# Fitting a helical minibinder to peptidase P60

A tryptophan sits on a loop of peptidase P60 from Alphaproteobacteria, beside a patch of other aromatic residues bordered by lysines. This site was the target for a 72-residue minibinder. All structures here came from modelling, and the effects on binding were computed from them, not measured.

Target: MTPIDQADRIISLARDWIGTPYHHQASLKGVGCDCLGLVRGVWRGLYGCEAEAVPAYSPDWGDASDAEQLLAAGRRHLIEIPIGDMGPGDVFALRWKGAQSAKHLGIVTSQTATGARFIHAYEKKGVIEVTLSKQWRAMIAAAFRFPDAKQG

Starting binder: GEFEKEVDKMYKKLKKAIEEALKSGNFEGADKIKKEMNEIAEKYDKYGPEAISESDMFDLMDLYNQLEEALQ

In silico complex, binder last:
């Protein structure tokens, strides 16, 4: 599968999640997901398996929040790329200015001369596709690419 | 903190864009955005940027994008 074909498949998979309500730590299409849950869903659609080898990923926590856990997971499972190389099918992580850690993910769906768009899940609207404006781009802390699926 | 400064910037940007839409005659677009941001505006006006959650901030950013597209 070429990188362009894989990007198109990733975008198609992600778009199939639009309308999924927001639920913390969930990853069930049409039922509930959070921002990571969306990316996990696309991963399962692309590779046919979960990204982590450990079943049940439900850490019981309250207050351990200073680690860059989201970026670390991205580095474990995805290919980190320069932010300037980001394009359709790629994942980005957002960090608010001055924040200690990145806390949100999006998937780029289109990039044209007039602008770009992305899909994400957030609490008030669930999974939606919106414009990737300058305001969003200013907060991108890292970008990642799904590894090539094995071709036959 | 820095998040509250970013809230201030975004809120003021949105308010300015609404005023510009009104001046340009785009009343329907401006009214829609004002209605959709009403709960966030009440919290901000009463308690300041510290009352604004990350989810509220995502809403403000989305509303700003919508308004910019309408003004094109």
């Amino acid at each position: 599968m070429t990188p362009i074909d894989q990007a198109d498949r990733i975008i198609s998979l992600a778009r199939d999640w639009i309308g999924t309500p927001y639920h913390h730590q969930a990853s069930l299409k049409g039922v509930g997901c959070d921002c990571l849950g969306l990316v996990r869903g696309v991963w399962r659609g692309l590779y046919g398996c979960e990204a982590e080898a450990v079943p049940a990923y439900s850490p019981d926590w309250g207050d351990a929040s200073d680690a860059e856990q989201l970026l670390a997971a991205g580095r474990r499972h995805l290919i980190e790329i320069p932010i300037g190389d980001m394009g359709p099918g790629d994942v980005f992580a957002l960090r608010w200015k001055g924040a200690q850690s990145a806390k949100h993910l999006g998937i780029v769906t289109s990039q044209t001369a007039t602008g770009a768009r992305f899909i994400h899940a957030y609490e008030k609207k669930g999974v939606i596709e919106v414009t990737l404006s300058k305001q969003w781009r200013a907060m991108i802390a890292a970008a990642f690419r799904f590894p090539d699926a094995k071709q036959g | 903190g820095e998040f509250e400064k970013e809230v201030d910037k975004m809120y003021k940007k949105l308010k300015k864009a609404i005023e510009e839409a009104l001046k340009s005659g785009n009343f329907e677009g401006a009214d829609k955005i004002k209605k959709e941001m009403n709960e966030i505006a009440e919290k901000y006006d009463k308690y300041g940027p510290e009352a604004i959650s990350e989810s509220d901030m995502f809403d403000l950013m989305d509303l700003y994008n919508q308004l910019e597209e309408a003004l094109q």

The binder's third helix made most of the contacts, while its first reached the target's W96 loop. Each step applied one or more swaps to the current lead, initially the starting design. Swap positions always refer to the binder.

## The edges of the third helix

Step 1 swapped Y to F at position 64, where tyrosine rested against the target's Q135. Predicted binding was about the same, so the lead stayed. Phenylalanine kept that contact, suggesting the hydroxyl contributed little.

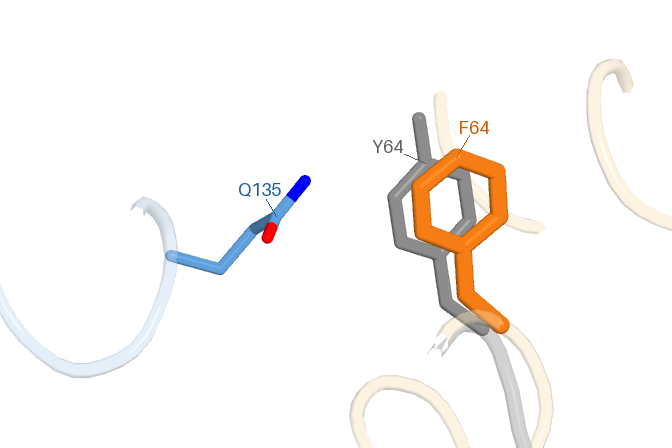
Y to F at position 64 beside Q135, with the old side chain gray, the new one orange and target residues blue. Here and below, any dashes link polar atoms that lie close in one sampled model; only those that persist from model to model count as bonds in the text.

Step 2 tried Q to R at position 66, which only grazed the target's K125. There was no clear predicted gain or loss, and the swap was dropped. Arginine put a positive charge near K125, perhaps offset by a new salt bridge from the binder's E36 to that lysine.

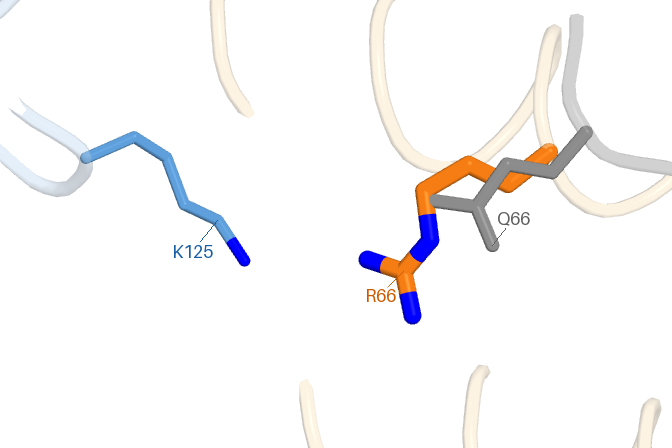
Q to R at position 66, near the target's K125.

Step 3 combined D to E at position 56, M to Y at position 57 and E to H at position 69. The originals had, respectively, formed a salt bridge with the target's K124, leaned on W96 and hydrogen-bonded to T131. The result was a large predicted loss. No reliable pose emerged, and no single swap could be blamed.

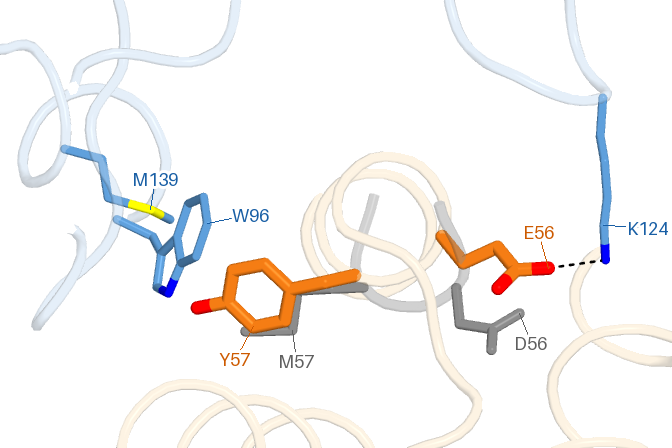
D to E at position 56 and M to Y at position 57, with the target's W96, K124 and M139.

## The aromatic patch and its lysines

Step 4 made three swaps: N to K at position 38, F to Y at position 58 and D to H at position 59. N38 had no stable target contact. F58 nestled among the target's W96, H104, Y122 and W136, while D59 hydrogen-bonded to Y122 and paired with K124.

The trio was predicted to bind better and became the current lead. Y58 kept the same aromatic neighbors, H59 lay against Y122, K124 and K125, and K38 made no steady contact. The binder's E36 gained a salt bridge to K125, while D56 lost its bridge to K124. Broader packing at position 59 may have helped, but the credit could not be divided.

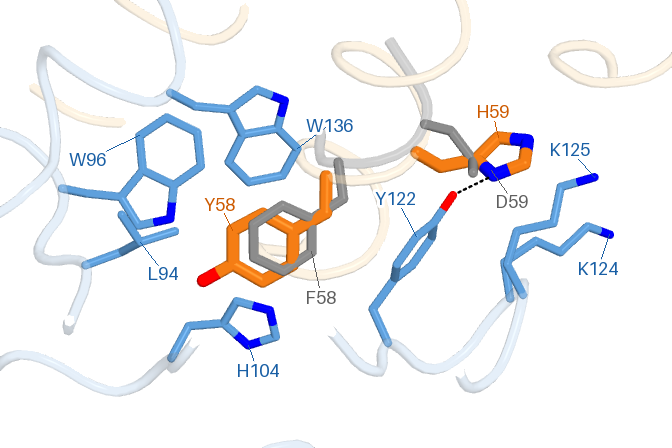
F to Y at position 58 and D to H at position 59, among target residues including W96, Y122, K124 and W136.

Step 5 changed F to L at position 3, D to V at position 62 and E to D at position 69. In the lead, F3 touched the target's W96, D62 hydrogen-bonded to Y122, and E69 to T131. The set was predicted to destabilize the complex greatly and left the pose uncertain. Valine cannot make aspartate's side-chain hydrogen bond, though that was only one possible cause.

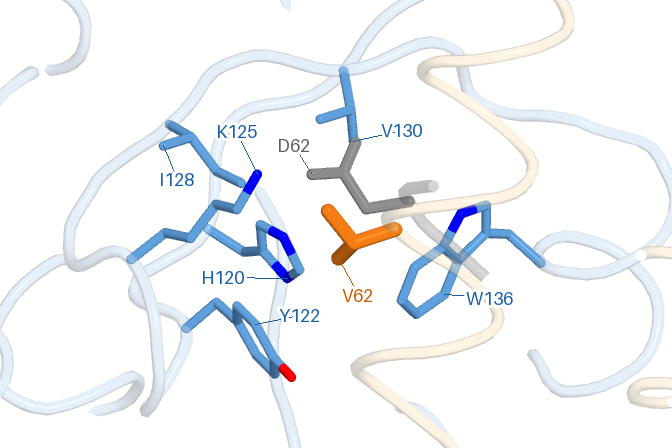
D to V at position 62, with target residues including Y122, K125 and W136.

Step 6 brought K to E at position 34, Y to F at position 58 and H to L at position 59. K34 had no regular partner, Y58 occupied the aromatic patch, and H59 touched the target's Y122, K124 and K125. Predicted binding held about level, leaving the lead in place. F58 kept its neighbors, L59 touched just the lysines, and the binder's D56 regained its bridge to K124. Either ring seemed acceptable at position 58.

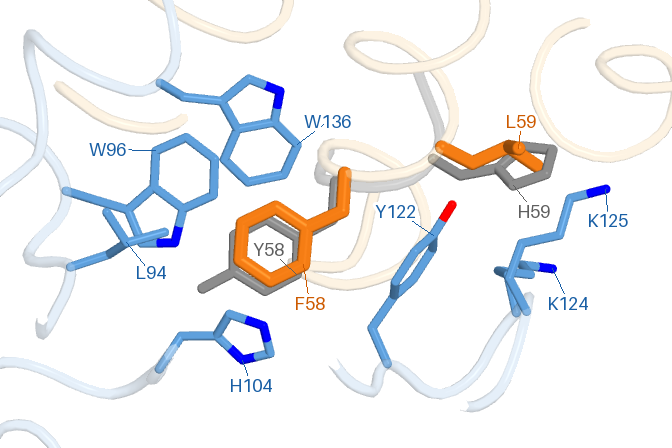
Y to F at position 58 and H to L at position 59, near target residues including W96, Y122, K124 and K125.

Step 7 swapped F to M at position 3, S to G at position 55 and D to G at position 62. F3 had met the target's W96, S55 had brushed Y122, E123 and K124, and D62 had bonded to Y122. This variant was predicted to bind far worse, with no dependable pose. Lost contacts could have been responsible, as could glycine's tendency to loosen helices.

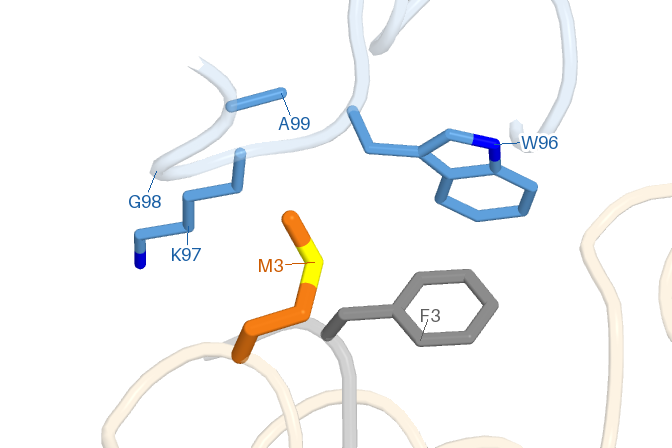
F to M at position 3, overlaid on the earlier pose beside the target's W96, K97, G98 and A99.

## The two ends of the site

Step 8 tried Y to K at position 64, again replacing the ring against the target's Q135. The prediction hardly moved, and tyrosine stayed. Lysine hydrogen-bonded to Q135 instead, suggesting a position open to quite different chemistries.

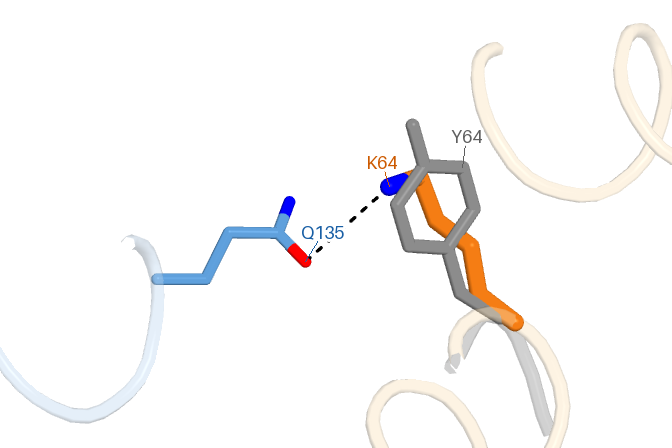
Y to K at position 64, next to the target's Q135.

Step 9 swapped only F to N at position 3, removing a ring that touched the target's W96. It brought a predicted loss. Asparagine merely skimmed K97, G98 and A99, and although the binder's M10 now reached W96, this apparently did not replace the aromatic contact.

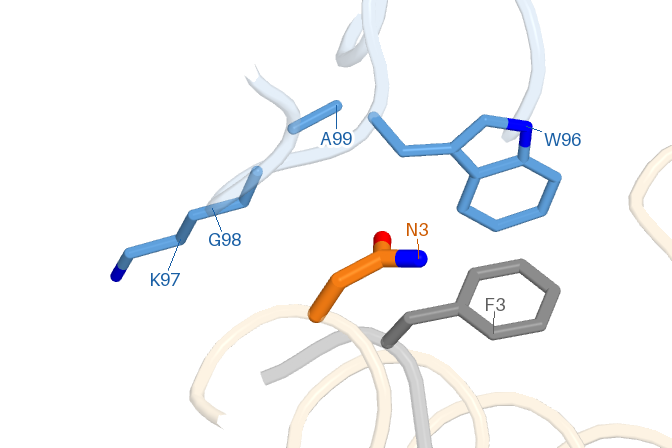
F to N at position 3, beside the target's W96, K97, G98 and A99.

Step 10 joined E to Q at position 2, Y to L at position 64 and N to L at position 65. E2 had rested on the target's K97 and G98, Y64 on Q135, and N65 had hydrogen-bonded to S133. Together they were predicted to destabilize the complex. The pose was too uncertain to read contacts from.

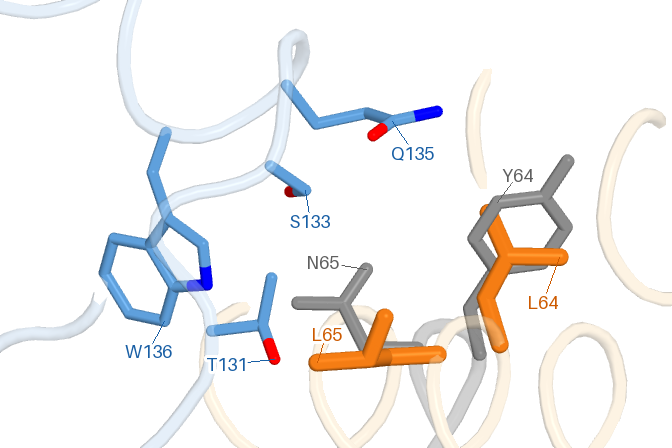
Y to L at position 64 and N to L at position 65, with the target's T131, S133, Q135 and W136.

Step 11 isolated N to L at position 65, the binder's link to the target's S133. This too was predicted to bind worse, again without a trustworthy pose. Leucine's side chain cannot hydrogen-bond, so it probably suited this polar spot poorly, and it might alone account for the previous loss.

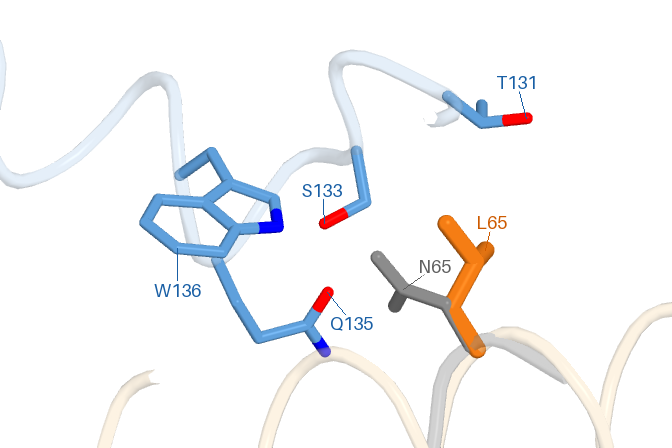
N to L at position 65, near the target's T131, S133, Q135 and W136.

## Along the third helix

Step 12 made M to Q at position 57, H to Y at position 59 and D to W at position 62. M57 had touched the target's W96, H59 had lain along Y122, K124 and K125, and D62 had bonded to Y122. A large predicted loss followed, with no settled pose. The bulkier rings may have crowded the interface. Every variant that replaced D62 fared badly, but each carried other swaps too.

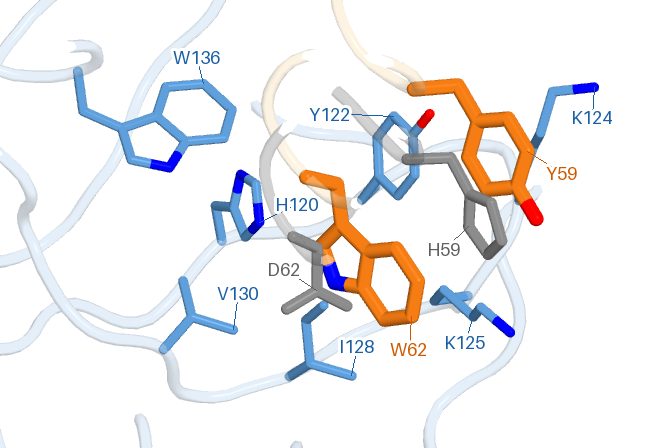
H to Y at position 59 and D to W at position 62, with target residues including Y122, K124, K125 and W136.

Step 13 swapped S to N at position 55, which lightly touched the target's Y122, E123 and K124. Predicted binding was essentially unchanged, so serine remained. Asparagine lay against E123 and hydrogen-bonded to its backbone, showing that an added contact need not improve the prediction.

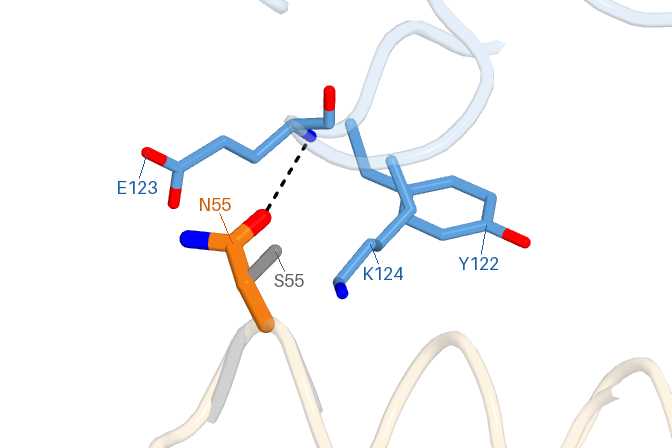
S to N at position 55, beside the target's Y122, E123 and K124.

Step 14 changed E to D at position 54, where glutamate leaned on the target's W96 and formed a salt bridge with K103. The swap was predicted to stabilize the complex and entered the current lead. Aspartate kept both interactions and added a hydrogen bond to W96. The shorter side chain likely placed its carboxylate well for both partners, even though the binder's K9 now sat near the like-charged K97.

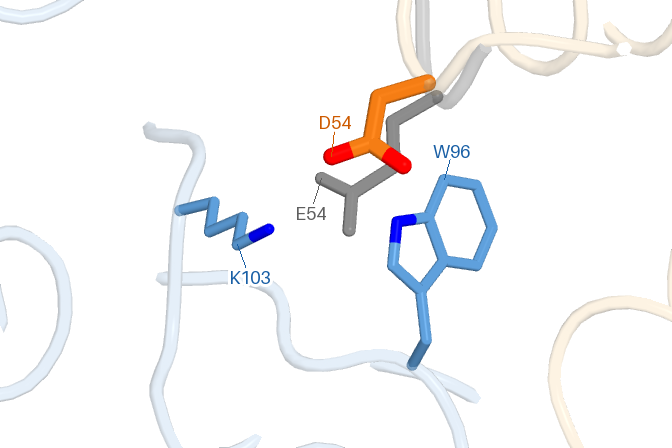
E to D at position 54, with the target's W96 and K103.

## Around Q135 and Y122

Step 15 tried M to L at position 10, which only just reached the target's Q135. The design was predicted to bind worse and was set aside. Leucine made no lasting target contact, but so faint an original contact hardly explained the loss.

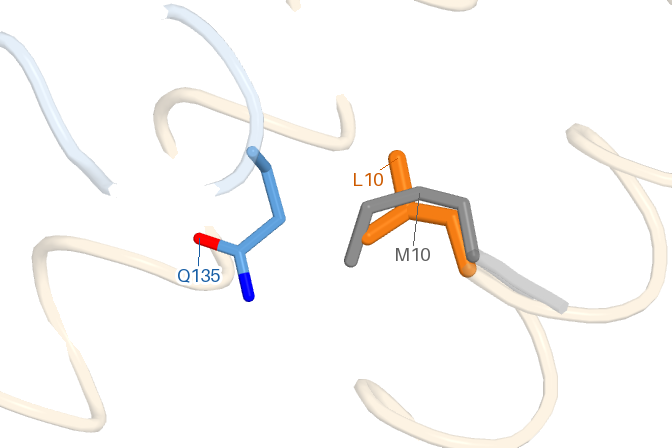
M to L at position 10, near the target's Q135.

Step 16 swapped H to V at position 59, then resting on the target's Y122 and K124. The outcome was a predicted loss. Valine touched the same residues, but the binder's D62 lost its hydrogen bond to Y122. Valine branches close to the backbone and suits helices poorly, which might explain why leucine had been tolerated here, albeit alongside other swaps.

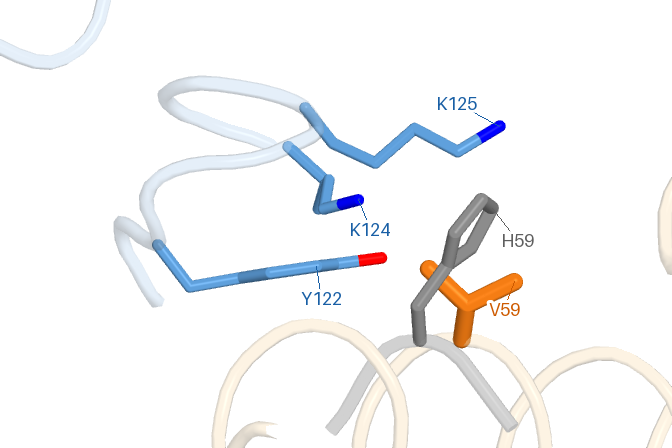
H to V at position 59, with the target's Y122, K124 and K125.

Step 17 changed N to D at position 65, whose amide hydrogen-bonded to the target's S133. It produced a large predicted gain and became the current lead. Aspartate bonded to S133, Q135 and W136. The backbone of the binder's M61 also bonded to Q135, and E2 formed a salt bridge with K97, while Y64 left Q135. A carboxylate probably suited this cluster of hydrogen-bond donors better than either a neutral amide or leucine.

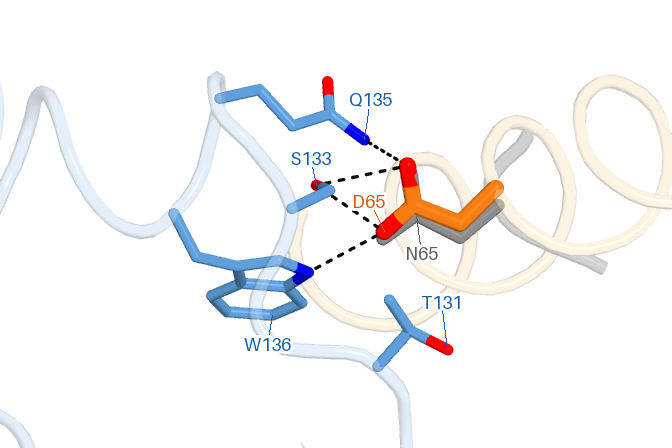
N to D at position 65, among the target's T131, S133, Q135 and W136.

## What the site wants

The best design carried K38, D54, Y58, H59 and D65. It was predicted to bind far better than the start, with a confidently modelled interface.

Final binder: GEFEKEVDKMYKKLKKAIEEALKSGNFEGADKIKKEMKEIAEKYDKYGPEAISDSDMYHLMDLYDQLEEALQ

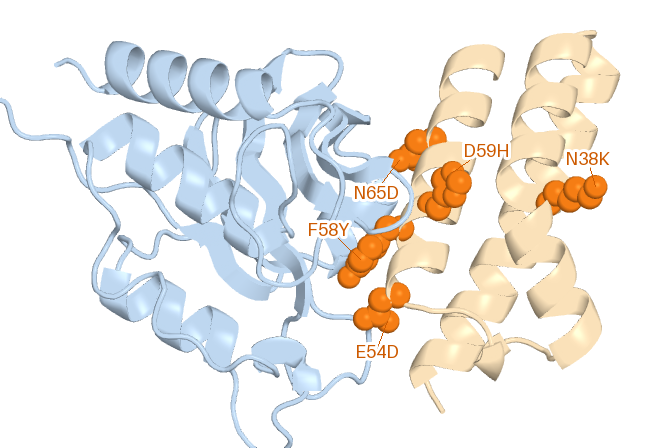
The final complex, with the target pale blue, the binder pale orange and side chains that differ from the start as orange spheres.

The predictions favored a hydrophobic center: an aromatic ring at binder position 58 among the target's W96, H104, Y122 and W136, with F3, M57 and M61 also covering W96. On either side they favored aspartate, at position 54 for W96 and K103, and above all at position 65 for S133, Q135 and W136. Histidine suited position 59, while the binder's E2, E36 and E39 paired with the target's lysines and E69 bonded to T131.

Positions 55, 64 and 66 tolerated the single swaps tried. The predictions argued against asparagine at position 3, leucine at 10 or 65, and valine at 59. They also suggested caution in replacing M57, D62 or E69, though that evidence came only from combined swaps.